The target is a cell division protein.

Target sequence: MSVVEQYARAHIVTDTDVLIQEDRDAIPVVLRYDPDLDPRAVRFGLPGAHEWTCDRSLLEQGLRAPTGSGEVRVWPCGRVQAVVEFHSAQGVSVVQFESKALLRFLRRTYIAAAEPVRR

Starting minibinder sequence: SDNFTYFIFRYHNPVKSPEGEIVSLLISVSLLKDKKTGERSVEGASVKYGDEEVSFDDVDDAFQSFLRKKGLSKILDKVLNALRKNGFIPN

Predicted structure:
Amino acid sequence: MSVVEQYARAHIVTDTDVLIQEDRDAIPVVLRYDPDLDPRAVRFGLPGAHEWTCDRSLLEQGLRAPTGSGEVRVWPCGRVQAVVEFHSAQGVSVVQFESKALLRFLRRTYIAAAEPVRR
Amino acid sequence: SDNFTYFIFRYHNPVKSPEGEIVSLLISVSLLKDKKTGERSVEGASVKYGDEEVSFDDVDDAFQSFLRKKGLSKILDKVLNALRKNGFIPN
């Protein structure tokens, strides 16, 4: 089965009051789905080789209403933005994504999972 | 195809709860500017207060009441004033 990789533009939330234009100041986050490794999991690759894993269903549910499990929490901010919170021993990273990028990634994971096994 | 330019207003700071506990507060407001008309508007908002996450369709009564209930009226006024100054809500 095919691995899905996608860059998504995101904003790391800092301790400041800011007005941010989405197309500026964004950083790339790598979204990965490897159905041979775990068909139910998705991975977020942040700068500095930081990676988190969550259930694909958690991401889907979190785009509609606040949802969290373990190290990852997701909630919508309107219909076009989503906030993802990543927990580690070093602290909490808070990142905002455009919902369309996350939804596109999710669609690609379902397409990849539905691909027939080669005969 | 984007008919809109997107902006985010964020307020992210620790605050003291009415019970005296220090909790993390994140207010996020999703904002739009129509590329053809230049009209600016609020698309939605969210608040994370400690472990509580709540999403809102606007910065209206529901959003404002939530923050006032947490004792955050000064921060609410700061958020609304920033949105007014930038033309995303009426004066």

All structures and binding effects described here come from computation rather than measurement.

Problem: Is the R10W variant predicted to bind the target less or more avidly than the starting design?

Solution: About equally, so the starting design remains the running best. In the binder's first strand, Arg10 touches target Val13 and hydrogen-bonds to Gln96. Tryptophan gives up that bond but adds contact with target His11, Ile12 and Ile20, while binder Thr5 and Tyr6 lose interactions. The gains and losses may cancel.

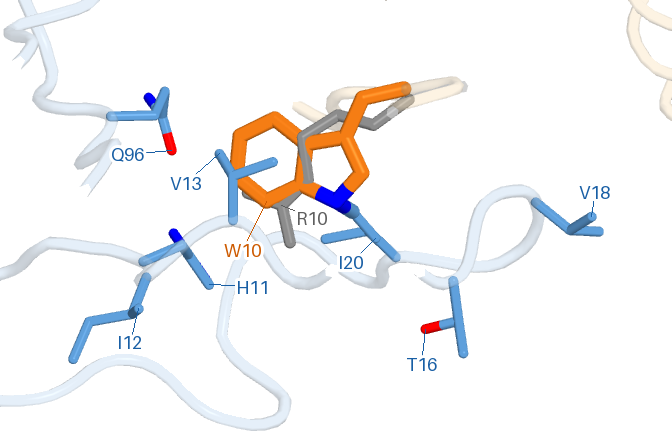
R10W near target His11, Val13, Ile20 and Gln96, with the old side chain gray, the new one orange and target residues blue. Dashes in these pictures mark polar contacts in a single prediction; the discussion ignores those that don't recur across predictions.

Problem: Determine whether predicted binding rises after S30T.

Solution: No, it falls. Binder Ser30, in the second strand, rests against target Cys77 and Gln81. Threonine's extra methyl group may crowd this spot, though the variant cannot be placed reliably enough to tell.

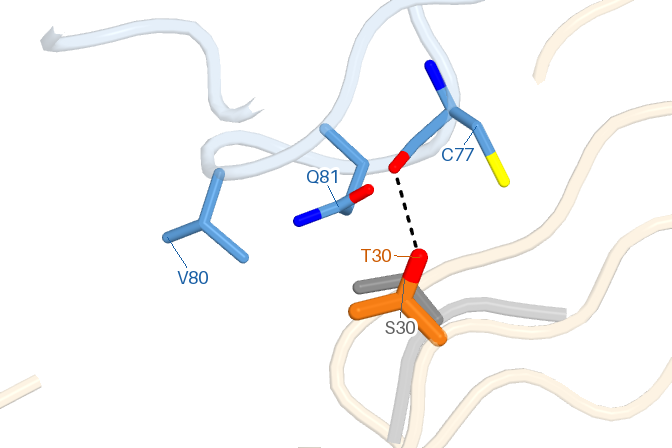
S30T beside target Cys77, Val80 and Gln81.

Problem: Does G44R strengthen or weaken the modelled complex?

Solution: It weakens it greatly. Gly44, in the binder's third strand, only grazes target Cys77 and Gly78, and with arginine no dependable binding arrangement emerges. Glycine's lack of a side chain may be what lets the chains approach closely.

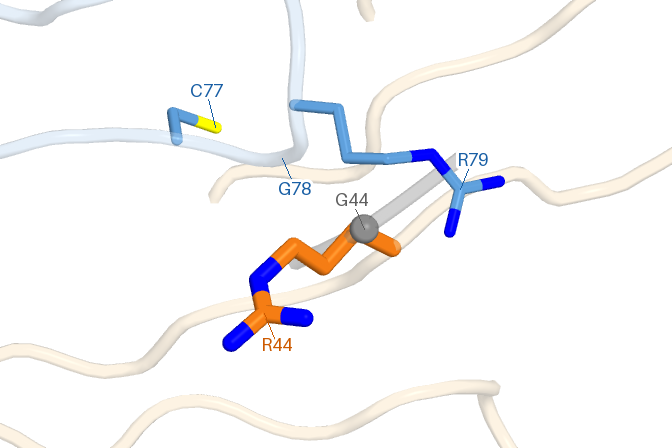
G44R with target Cys77, Gly78 and Arg79.

Problem: Would you expect the G44W variant to bind less or more avidly than the running best?

Solution: Far less avidly, by prediction, and its position on the target is again uncertain. An aromatic side chain fares as poorly as a charged one, which suggests that the difficulty is bulk.

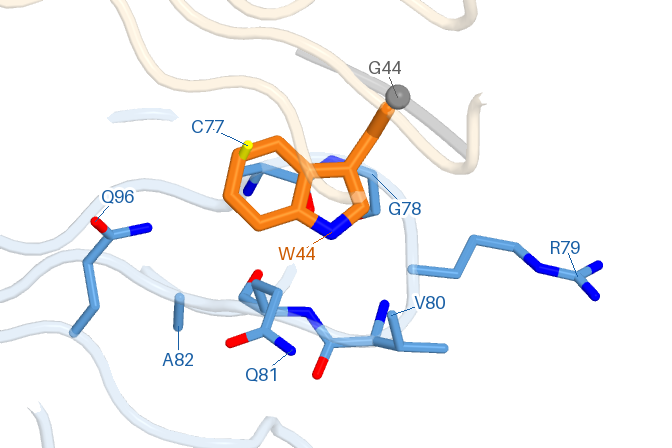
G44W laid onto the earlier design's pose, near target Cys77, Gly78, Val80 and Gln81.

Problem: Determine whether computed binding rises after A45H.

Solution: No, it stays about flat. Ala45, also in the binder's third strand, brushes target Cys77 and Gly78, while histidine brushes only Gly78. The binder shifts, so that its Tyr6 trades target Glu22 for Glu98 and its Phe7 backbone bonds to target Gln81, with no evident net benefit.

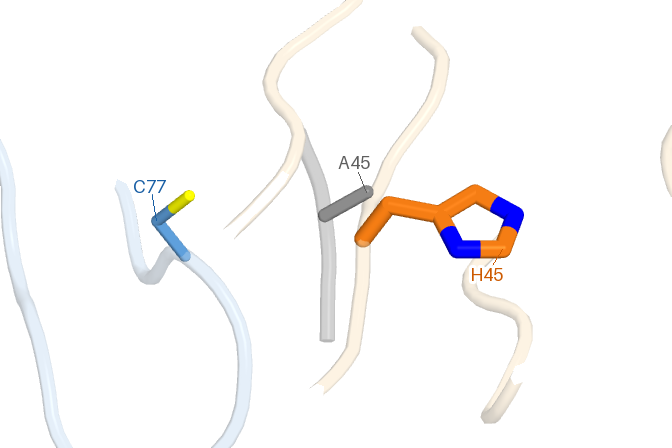
A45H next to target Cys77.

Problem: Does A45Y strengthen or weaken the predicted complex?

Solution: It weakens it severely, leaving no trustworthy model of the contacts. Since histidine is tolerated here, the position does not demand a tiny residue. Tyrosine's longer side chain may exceed what a shift of the binder can accommodate.

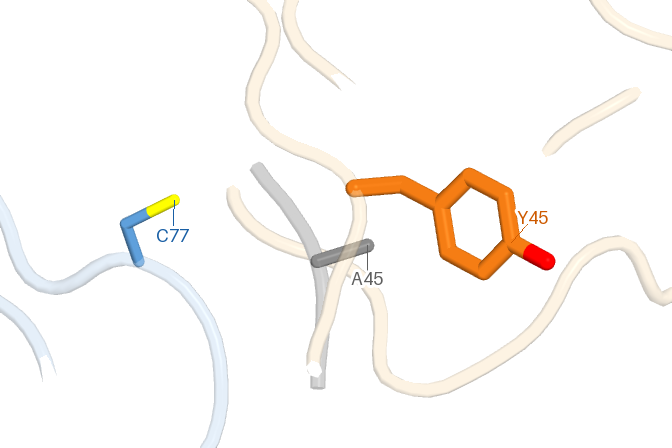
A45Y next to target Cys77.

Problem: Can you tell whether the S46I variant binds less or more avidly in the model?

Solution: About equally. Ser46, in the binder's third strand, hydrogen-bonds to target Trp75 and touches Cys77. Isoleucine instead lies against target Pro66 and Trp75, and the binder shifts, its Arg10 gaining a salt bridge to target Asp15. The new contacts plausibly compensate for the lost ones.

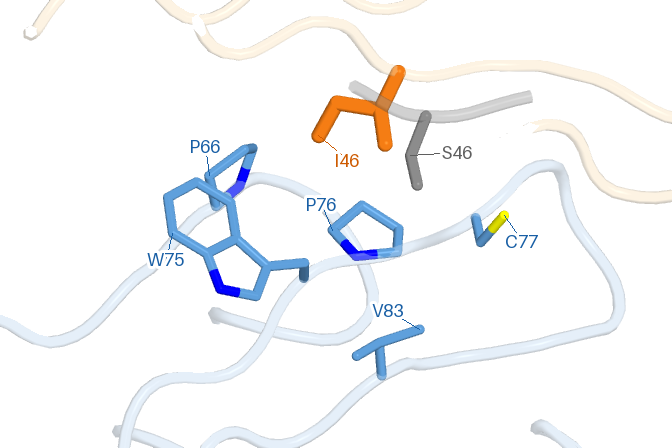
S46I among target Pro66, Trp75 and Cys77.

Problem: Determine whether predicted binding rises after V29L.

Solution: No, it falls. Val29, in the binder's second strand, makes only glancing contact with target Cys77, and the leucine variant has no reliable placement. Valine's branching close to the backbone suits strands, so the cost may lie in the binder's own structure.

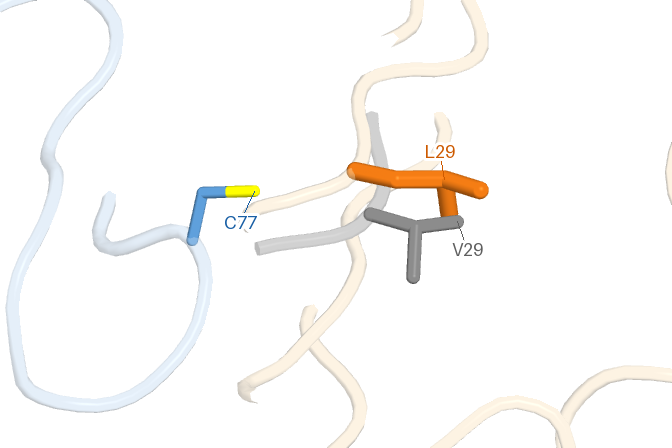
V29L near target Cys77.

Problem: Does F9L strengthen or weaken the computed complex?

Solution: It strengthens it greatly, and this variant replaces the starting design as the running best. Phe9, in the binder's first strand, hardly reaches target Val18 and Leu19, whereas leucine settles against Val18 and Ile20. Binder Tyr6 also moves its backbone pairing from target Glu22 to Asp23. The smaller, more adaptable side chain probably fits this hydrophobic stretch better than a rigid ring.

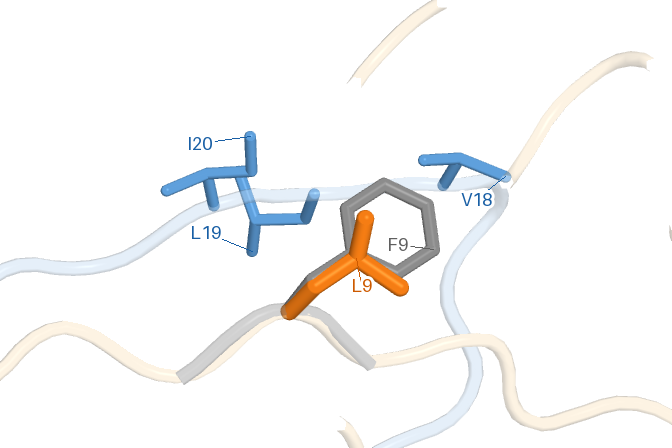
F9L with target Val18, Leu19 and Ile20.

Problem: With F9L in place, is the S55P variant predicted to bind less or more avidly than the running best?

Solution: More avidly, and S55P is carried forward. Ser55, in the binder's fourth strand, hydrogen-bonds to the backbone of target Pro76. Proline exchanges that bond for contact with target Pro66. Nonpolar contact between the rings may be worth more than a bond for which water competes, and proline may also stiffen the backbone.

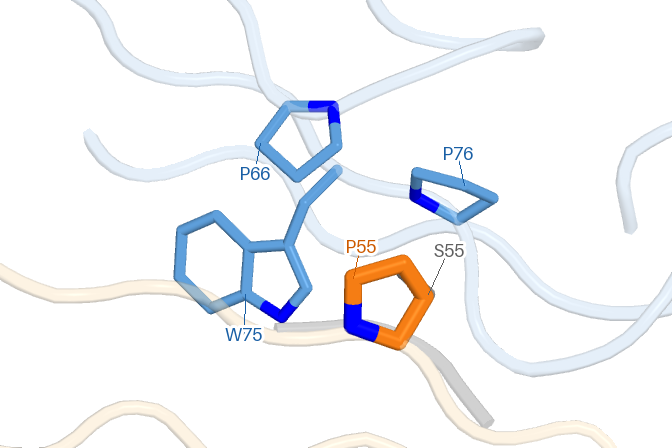
S55P beside target Pro66, Trp75 and Pro76.

Problem: Determine whether modelled binding rises after L31W.

Solution: No, it falls steeply. Leu31, in the binder's second strand, lightly touches target Ile20, while tryptophan finds no consistent partner on the target. Contacts along the binder's first strand rearrange, with Phe7 losing target Gln21. The large ring may disturb the packing that supports this strand.

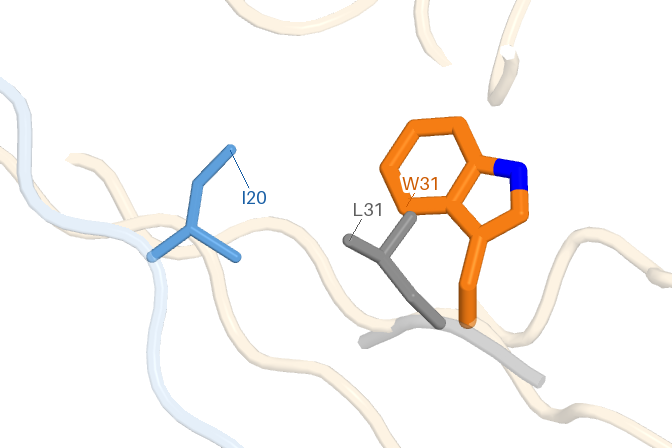
L31W near target Ile20.

Problem: Does H12K strengthen or weaken the predicted complex?

Solution: It does neither, so His12 stays. In the binder's first strand, both residues contact target Val13, Thr14 and Asp15 and pair with the backbone of Thr16. Lysine adds a salt bridge to Asp15, but the cost of restraining and partly dehydrating a flexible charged side chain may offset it.

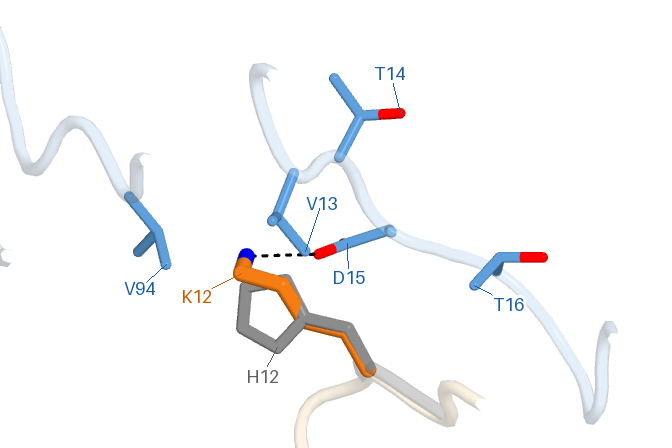
H12K with target Val13, Thr14, Asp15 and Thr16.

Problem: Would you expect the E43D variant to bind less or more avidly than the running best?

Solution: About equally in the prediction, and Glu43 is retained. From the binder's third strand, it lies against target Gly78, Arg79 and Val80 and hydrogen-bonds to the backbone of the latter two. Aspartate preserves all of this, so the shorter acid apparently still reaches the loop.

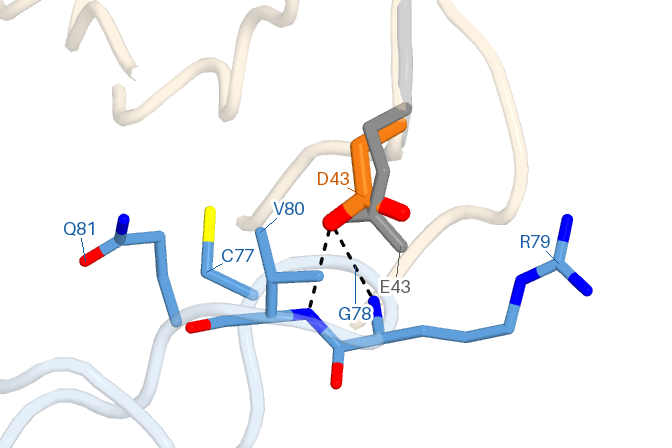
E43D at target Gly78, Arg79 and Val80.

Problem: Determine whether computed binding rises after S1W.

Solution: No, it stays about level, and the substitution is set aside. Neither serine nor tryptophan makes lasting contact with the target from the binder's amino terminus. A large hydrophobic group presumably offers little without a surface to meet.

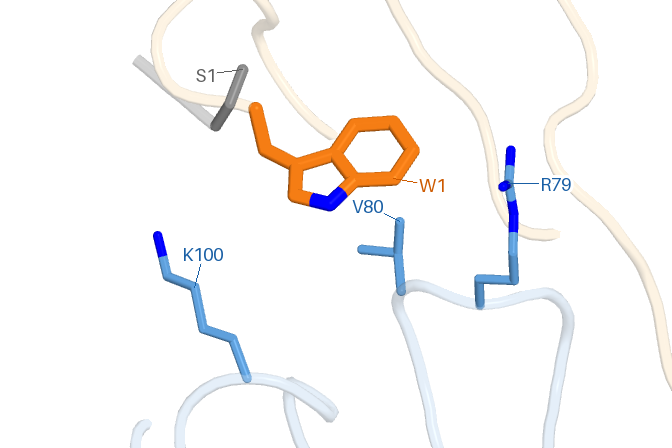
S1W shown with target Arg79, Val80 and Lys100.

Problem: Does V29L strengthen or weaken the modelled complex now that the binder carries F9L and S55P?

Solution: It weakens it greatly. Leucine skims target Cys77, as valine does, and also Gln96. Elsewhere, binder Ile8 loses target Gln81 while binder Ser30 gains a hydrogen bond to it. Such mixed changes do not explain the size of the loss, but valine is favored in both backgrounds.

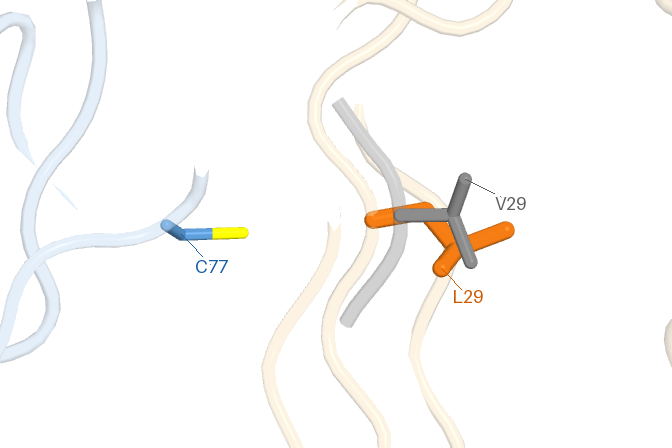
V29L shown with target Cys77.

Problem: Is the E43Q variant predicted to bind less or more avidly than the running best?

Solution: Far less avidly. Glutamine still hydrogen-bonds to target Arg79, but loses the bond to the Val80 backbone and the close fit along the loop. It is nearly glutamate's size, and aspartate is tolerated, so the likely requirement is a carboxylate, whose charged oxygens readily accept hydrogen bonds from backbone NH groups.

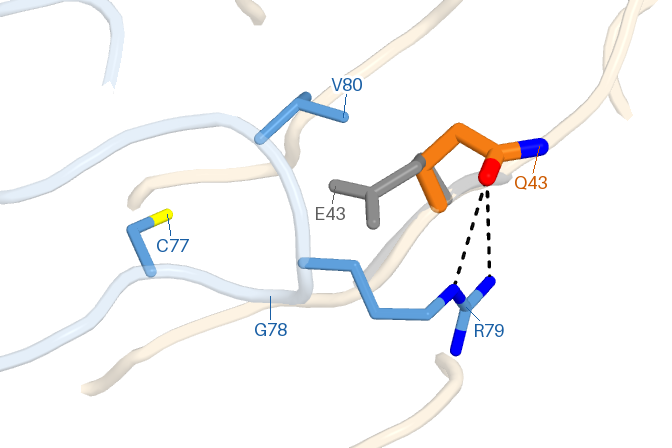
E43Q at target Gly78, Arg79 and Val80.

Problem: Determine whether predicted binding rises after R10T.

Solution: Yes, it rises, and R10T joins the running best. In this background, binder Arg10 touches target Val13, pairs with the Leu19 backbone and hydrogen-bonds to Gln21. Threonine loses only the Gln21 bond. Along the strand, contacts rearrange, with binder Tyr6 reaching target Glu98 and the binder's Phe7 backbone bonding to target Gln81. Since tryptophan brings no gain in the starting design, a compact, strand-favoring residue may matter more here than added contact area.

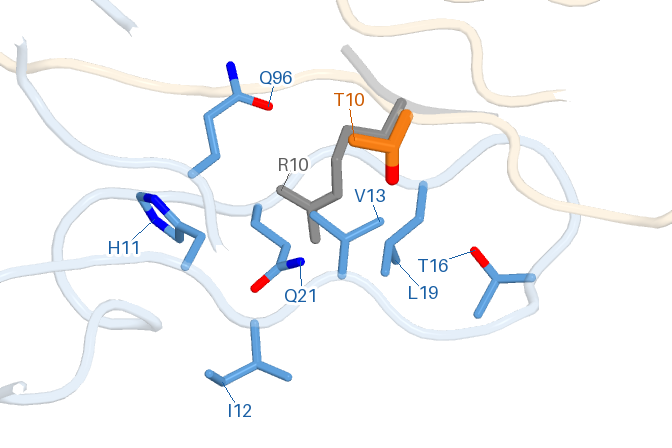
R10T among target Val13, Leu19 and Gln21.

Problem: With R10T included, does E43D strengthen or weaken the computed complex?

Solution: It does neither, and binder Glu43 stays. Aspartate again reproduces glutamate's contacts with target Gly78, Arg79 and Val80, supporting the inference that the acidic group matters more than side-chain length.

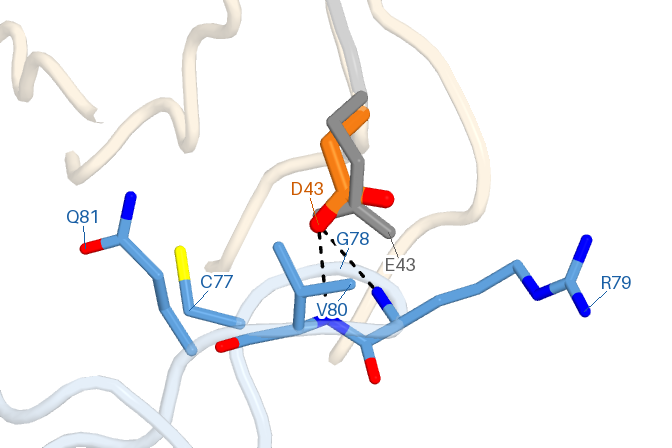
E43D beside target Gly78, Arg79 and Val80.

The best design overall carries F9L, R10T and S55P. It is predicted to bind far better than the starting design, and its interface is modelled with confidence.

Final sequence: SDNFTYFILTYHNPVKSPEGEIVSLLISVSLLKDKKTGERSVEGASVKYGDEEVPFDDVDDAFQSFLRKKGLSKILDKVLNALRKNGFIPN

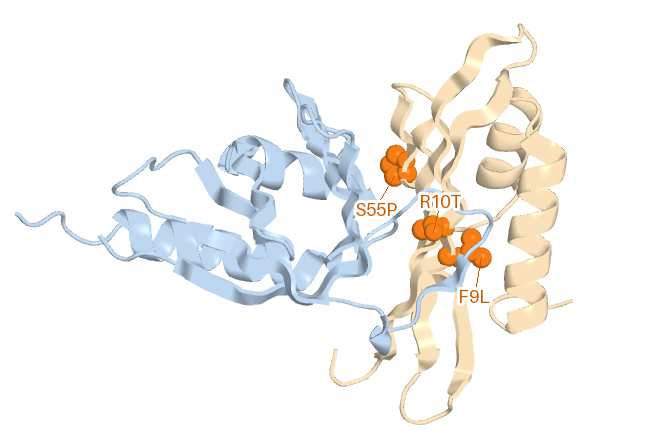
The whole final complex, with the target pale blue, the binder pale orange and the side chains changed by F9L, R10T and S55P as orange spheres.

For this target, the predictions favor a binder whose first strand pairs with the target backbone, through binder Ile8, Thr10 and His12 opposite target Gln21, Leu19 and Thr16. Along that strand, they prefer leucine to phenylalanine at position 9, against target Val18 and Ile20, and compact threonine at position 10. Histidine and lysine serve about equally at position 12.

They also favor an acid at binder position 43 to hold the backbone of target Arg79 and Val80, and proline at position 55 against target Pro66. Binder position 46 can meet target Trp75 with either serine or isoleucine. Salt bridges from binder Lys48, Glu53 and Lys78 to target Glu85, Arg73 and Asp17, respectively, add to the modelled interface, although no variant tests them.

Near target Cys77, the predictions favor keeping binder Val29, Ser30 and Gly44. They disfavor bulk at position 44, tyrosine at 45, tryptophan at 31 and a neutral amide at 43, so even positions with little direct contact need side chains of a suitable size and shape.